# Nanobody variants against Erwinia fumarate hydratase

Target, fumarate hydratase from Erwinia: MNVPDKDSEYPSDICAVVGRAVAQLISTNEAINKHSVLLVLHEHSEQTNDEALKSVYLLAFRAILERFH

Starting nanobody, numbered sequentially along the chain: EVQLVESGGGLVQPGGSLRLSCAASGFSFGTIYLIGWVRRAPGKGEELVARILPLAGYTSYADSVKGRFTISADISKNTAYLQMNSLRVEDTAVYYCAKIRGWFSDSVSAVSYWGQGTLVTVSS

Modelled complex:
Amino acid sequence: MNVPDKDSEYPSDICAVVGRAVAQLISTNEAINKHSVLLVLHEHSEQTNDEALKSVYLLAFRAILERFH
Amino acid sequence: EVQLVESGGGLVQPGGSLRLSCAASGFSFGTIYLIGWVRRAPGKGEELVARILPLAGYTSYADSVKGRFTISADISKNTAYLQMNSLRVEDTAVYYCAKIRGWFSDSVSAVSYWGQGTLVTVSS
């Protein structure tokens, strides 16, 4: 996964969770679009009890919601 | 503590309408959570009839209710709604508000929290 330059647009944690969501869609042969990425981010967020990681998922979710068309 | 409180059930004639409400506490619709409605008819299992991801506004419906039921959410009030139109006798059930873990499962095993239920009776 490509990580933006230090202190640039997206922290590595956000890129990682989005990358895992896309990887799941690829592995299940699902379409990759705003809708599918957001739904997988929700599902992955529900699979953890780590509140710090849940916060990363929320930030990733909001970034996709606002920027992906 | 997560709580889901349903209201709006009652007796209605076929073809009629009801609006169910679910007030949630212990979590916020402004985060990544799914809310839905599950119904349990006498002698039948549970059916997930509608769900919404309030933050994104995405909805999904069971085929049995598509075009007749509409789920919505008011994030500022932390409340979800189920508008039920063109009601039929077979819609008679206890309706539960539910917090759901996954979008891609139609199974009630994906429900993490249940409300206490509200009875909807459709009878002439």

All structures and changes in binding described here are predictions of a computational model, not experimental observations.

## Hydrophobic contacts in CDR1 and CDR3

The first design, I32E+W103I, is predicted to diminish binding relative to the starting nanobody, which serves as the template until a design outranks it. In the template, I32 of CDR1 rests against the target's H42, Y57, L58 and F61, while W103 of CDR3 covers the target's L39. The variant cannot be placed reliably, so its contacts are unknown. A carboxylate would plausibly be costly in the largely nonpolar surroundings of I32, but either swap could be responsible.

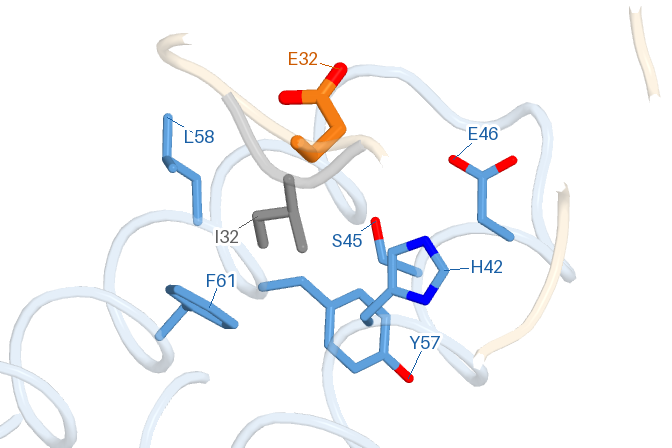
I32E laid onto the template's pose beside target H42, S45, E46, Y57, L58 and F61, with the old side chain gray, the new one orange and target residues blue. In every panel, a dashed line is a polar contact in that particular model; the text follows the consensus of the predictions, so the two can differ.

G30S+W103Y is also disfavored by the calculation. The template's G30, in CDR1, makes a backbone hydrogen bond to the target's R62. Serine allows fewer backbone conformations than glycine, and tyrosine offers the target's L39 less surface than tryptophan. Both are possible costs, though the modelled pose is too uncertain to confirm either.

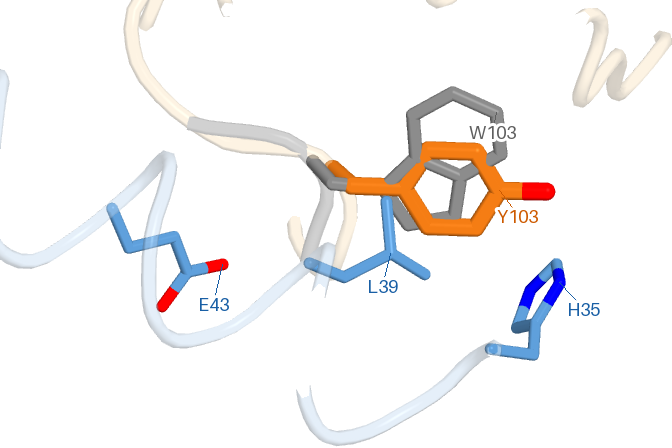
W103Y with target H35, L39 and E43.

L34H, a single swap in CDR1, is predicted to be damaging. The leucine lies against the target's H42, and where the histidine would settle is unclear. A polar, flat ring may be a poor substitute for an aliphatic side chain here.

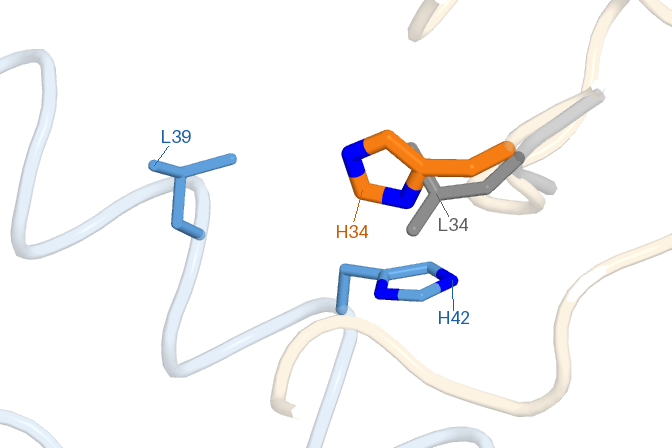
L34H laid onto the template's pose, near target L39 and H42.

In CDR3, F104Y is predicted to be tolerated, ranking about level with the template. The phenylalanine contacts the target's L39, V40 and E43. Tyrosine keeps the ring and adds only a hydroxyl, which may explain the neutral result, although this variant also lacks a dependable pose. The starting nanobody remains the template.

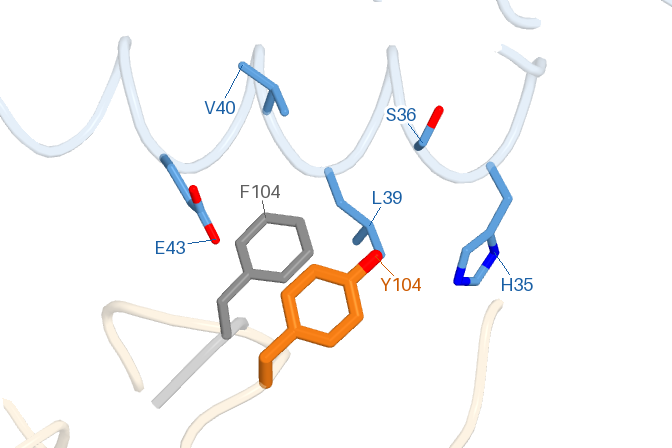
F104Y among target H35, S36, L39, V40 and E43.

## Along the target helix from H35 to E46

Y33S, in CDR1, is predicted to boost binding greatly and becomes the template. The tyrosine leans on the target's E46, whereas the serine only grazes the target's H42. The binder's F104 also loses its contact with the target's E43, so added contacts do not account for the gain. One possibility is that a small side chain lets the neighboring loops sit more comfortably on the helix.

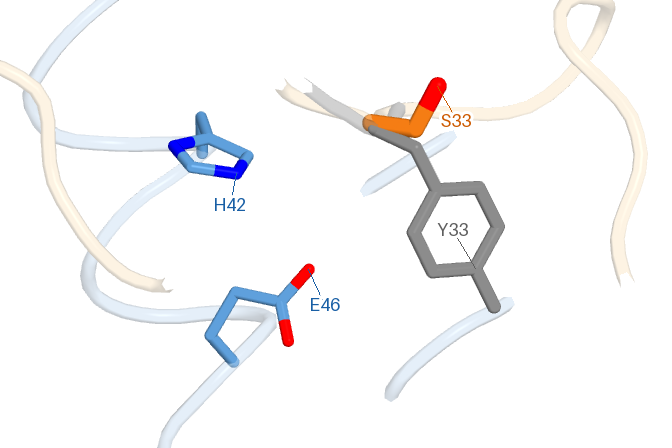
Y33S beside target H42 and E46.

The CDR2 swap Y58I is computed to be favorable and is carried forward with Y33S. In the template, the tyrosine meets the target's H35, L38 and L39, and the isoleucine keeps these same partners. Elsewhere, the binder's F104 gains a contact with E30 in a target loop. A branched aliphatic side chain may fit this leucine-rich surface better than a long phenol does.

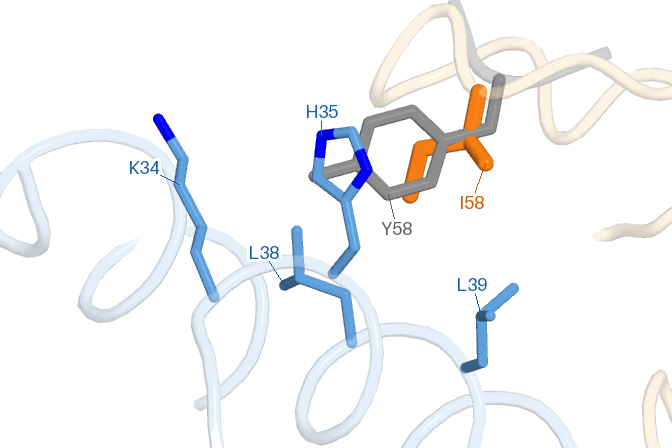
Y58I with target K34, H35, L38 and L39.

The calculation favors G102R+F104Y, and both CDR3 swaps join the template. The glycine makes only glancing contact with the target's H42 and E43, while the arginine lies against E43. Its positive charge should suit that acidic neighbor, although no salt bridge is modelled. Y104 keeps the phenylalanine's contacts with the target's E30, L39 and V40. F104Y alone is neutral in the starting nanobody, but neither swap is isolated on this template, so the gain belongs to the pair.

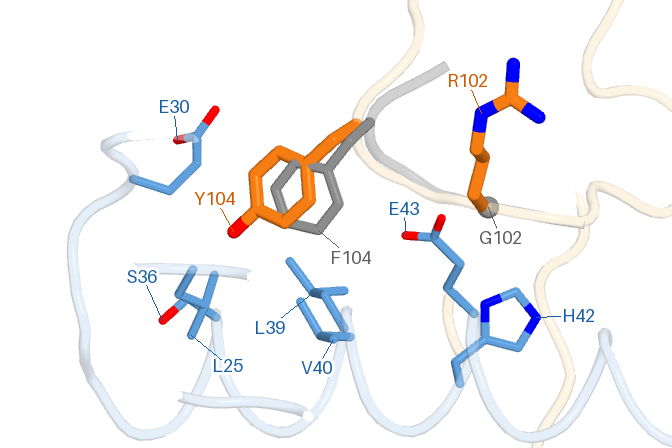
G102R+F104Y with target L25, E30, S36, L39, V40, H42 and E43.

Back in CDR1, S33K is predicted to diminish binding and is not kept. Where the serine just brushes the target's H42, the lysine reaches out to form a salt bridge with the target's E46, but it also comes close to the target's K54. Repulsion between the lysines, or the return of bulk at this position, may outweigh the new ion pair.

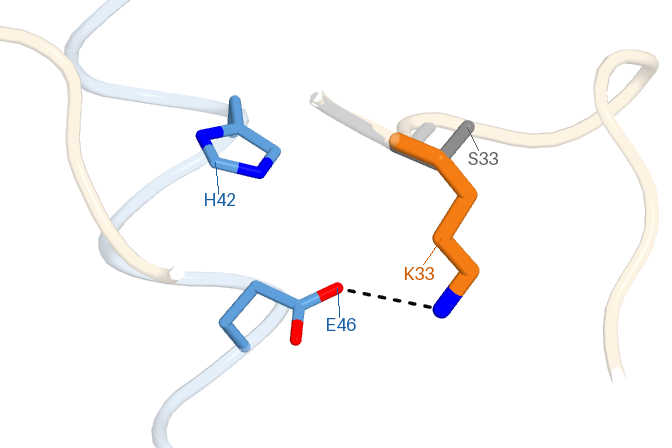
S33K near target H42 and E46.

## The target's F61 patch and neighboring H42

A56L+R101H, pairing swaps in CDR2 and CDR3, is computed to be strongly unfavorable. The alanine sits on the target's F61, whereas the leucine contacts the target's L65. The histidine rests on the target's E46, replacing the arginine's faint contacts with H42, E43 and E46 on that helix. CDR1 is affected too: G30 loses its hydrogen bond to the target's R62, and I32 parts from the target's Y57 and L58. The larger leucine may prop this side of the interface open, but the design does not separate the two swaps.

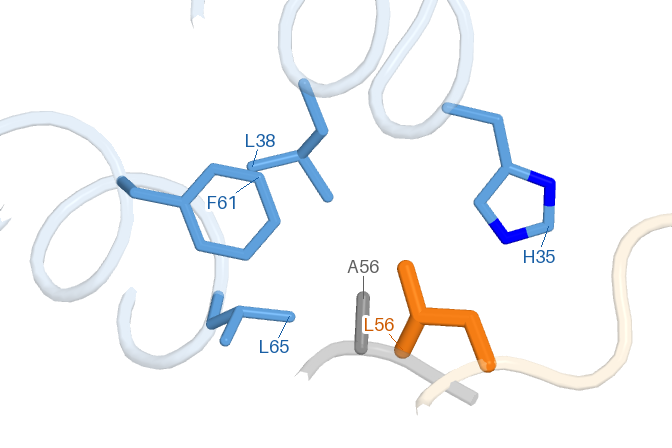
A56L with target H35, L38, F61 and L65.

I32F is predicted to be highly damaging. The phenylalanine retains the isoleucine's partners on the target, H42, Y57, L58 and F61, and reaches L41 and S45 as well. However, the binder's A56 comes away from the target's F61, and its I100 loses a backbone hydrogen bond to the target's H42. The ring seems to make room for itself at the expense of CDR2 and CDR3, so wider contact at one position need not mean a better fit overall.

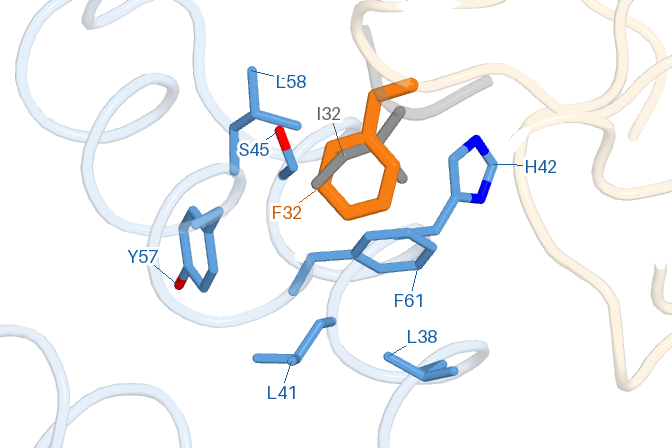
I32F among target L38, L41, H42, S45, Y57, L58 and F61.

S33Y, which restores the starting residue, is disfavored by the calculation. On this template the tyrosine, like the serine, scarcely reaches the target's H42, so the contacts do not explain the difference. With tyrosine and lysine both ranking below serine, a preference for small size is the simplest reading.

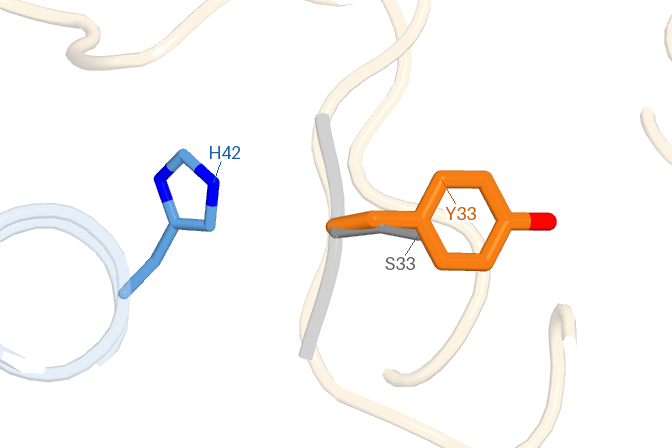
S33Y beside target H42.

In CDR2, L55W is predicted to diminish binding sharply. The leucine presses against the target's F61, and the model finds no trustworthy placement for the variant. Because the binder's I32, L53 and A56 gather around the same ring, there may be too little room for an indole.

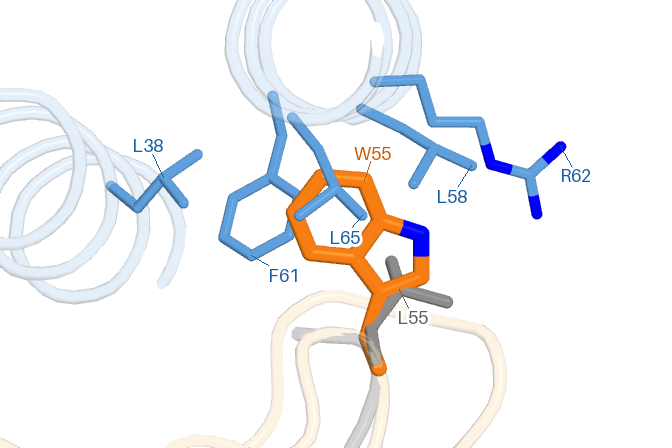
L55W laid onto the template's pose, with target L38, L58, F61, R62 and L65.

The CDR1 pair G30W+S33K is computed to be unfavorable, and the template again stays as it is. Tryptophan preserves the glycine's hydrogen bond to the target's R62, since that bond uses the backbone. K33 once more trades the serine's light touch on the target's H42 for a salt bridge with the target's E46, close to its like-charged K54. The binder's Y104 also loses contact with the target's V40. S33K is unfavorable by itself, so this design says little about G30W.

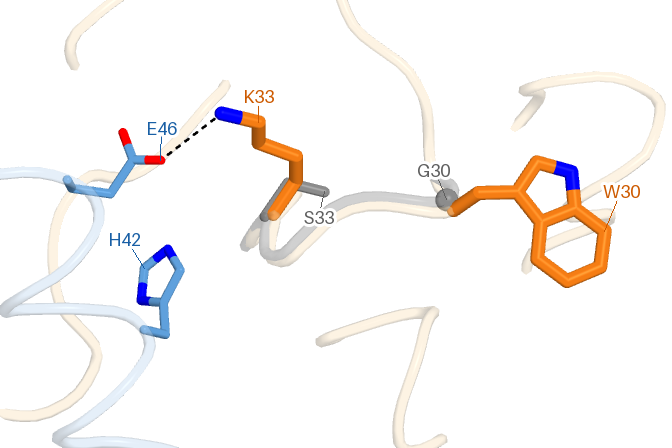
G30W+S33K with target H42 and E46.

## CDR3 against the target's E46 and L39

R101Y is predicted to leave binding about unchanged and is not adopted. The arginine only skims the target's H42, E43 and E46, while the tyrosine settles against E46. That closer contact brings no clear benefit, suggesting that this side chain contributes little to the interface.

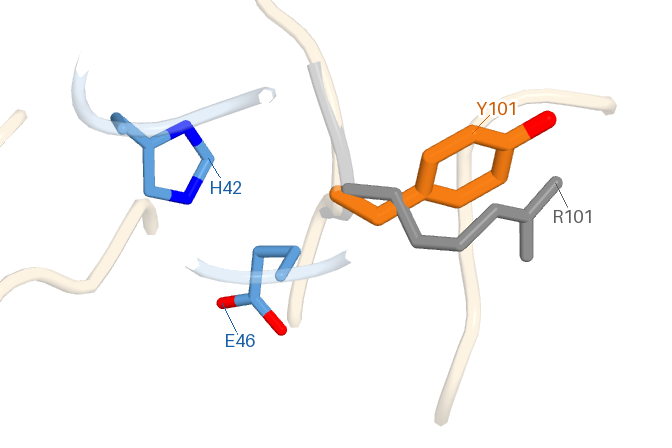
R101Y near target H42 and E46.

R101Q is likewise predicted to be tolerated, without displacing the template. Glutamine has the same marginal contacts as arginine with the target's H42, E43 and E46. A positive charge at binder position 101 therefore appears dispensable, despite the nearby glutamates. This tolerance also casts suspicion on A56L in A56L+R101H, although histidine is never tested alone.

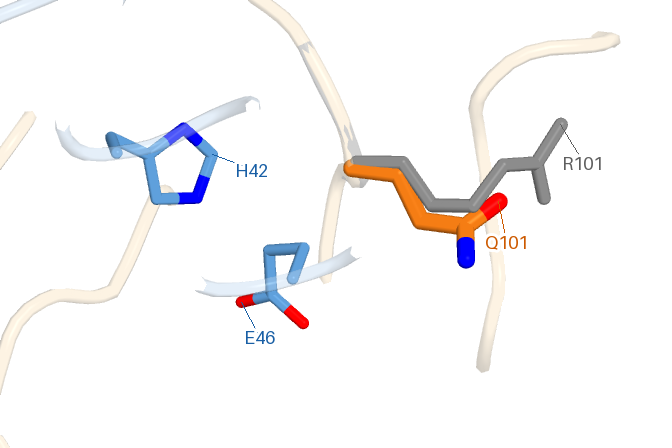
R101Q near target H42 and E46.

W103Y, now on its own, is predicted to be damaging and is left out. Both rings lie on the target's L39, so the contact partner does not distinguish them. The broader, more hydrophobic indole probably covers the leucine better. This agrees with the lower ranks of the paired designs containing W103I and W103Y.

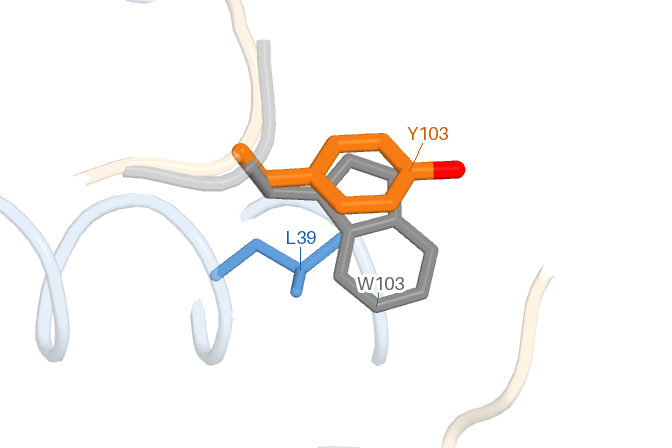
W103Y against target L39.

## The interface as a whole

The best design is Y33S+Y58I+G102R+F104Y. It is predicted to bind far better than the starting nanobody, and its interface is modelled with confidence.

Its sequence: EVQLVESGGGLVQPGGSLRLSCAASGFSFGTISLIGWVRRAPGKGEELVARILPLAGITSYADSVKGRFTISADISKNTAYLQMNSLRVEDTAVYYCAKIRRWYSDSVSAVSYWGQGTLVTVSS

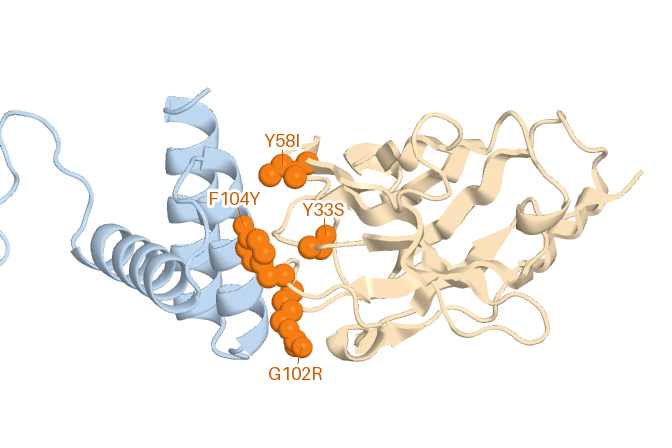
The whole final complex, with the target pale blue, the binder pale orange and the side chains that differ from the start shown as orange spheres.

The predictions favor a binder that covers the target's nonpolar helical surface with compact aliphatic side chains. The binder's I32, L53, L55 and A56 surround the target's F61, L34 meets the target's H42, and I58 lies across the target's H35, L38 and L39. Aromatic residues suit CDR3, where tryptophan is preferred at 103 over the target's L39, and either phenylalanine or tyrosine appears to serve at 104.

Polar contacts complete the modelled interface. The backbones of the binder's G30 and I100 hydrogen-bond to the target's R62 and H42, respectively, and its K99 forms a salt bridge with the target's E46. R102, favored together with Y104, rests on the target's E43. Binder position 33 does best with a small serine, while 101 accepts arginine, tyrosine or glutamine.

The predictions argue against large aromatics at binder positions 32 and 55, tyrosine or lysine at 33, histidine at 34 and a smaller ring at 103. A negative charge at 32 and extra bulk at 56 are also suspect, though the evidence for each comes only from paired swaps.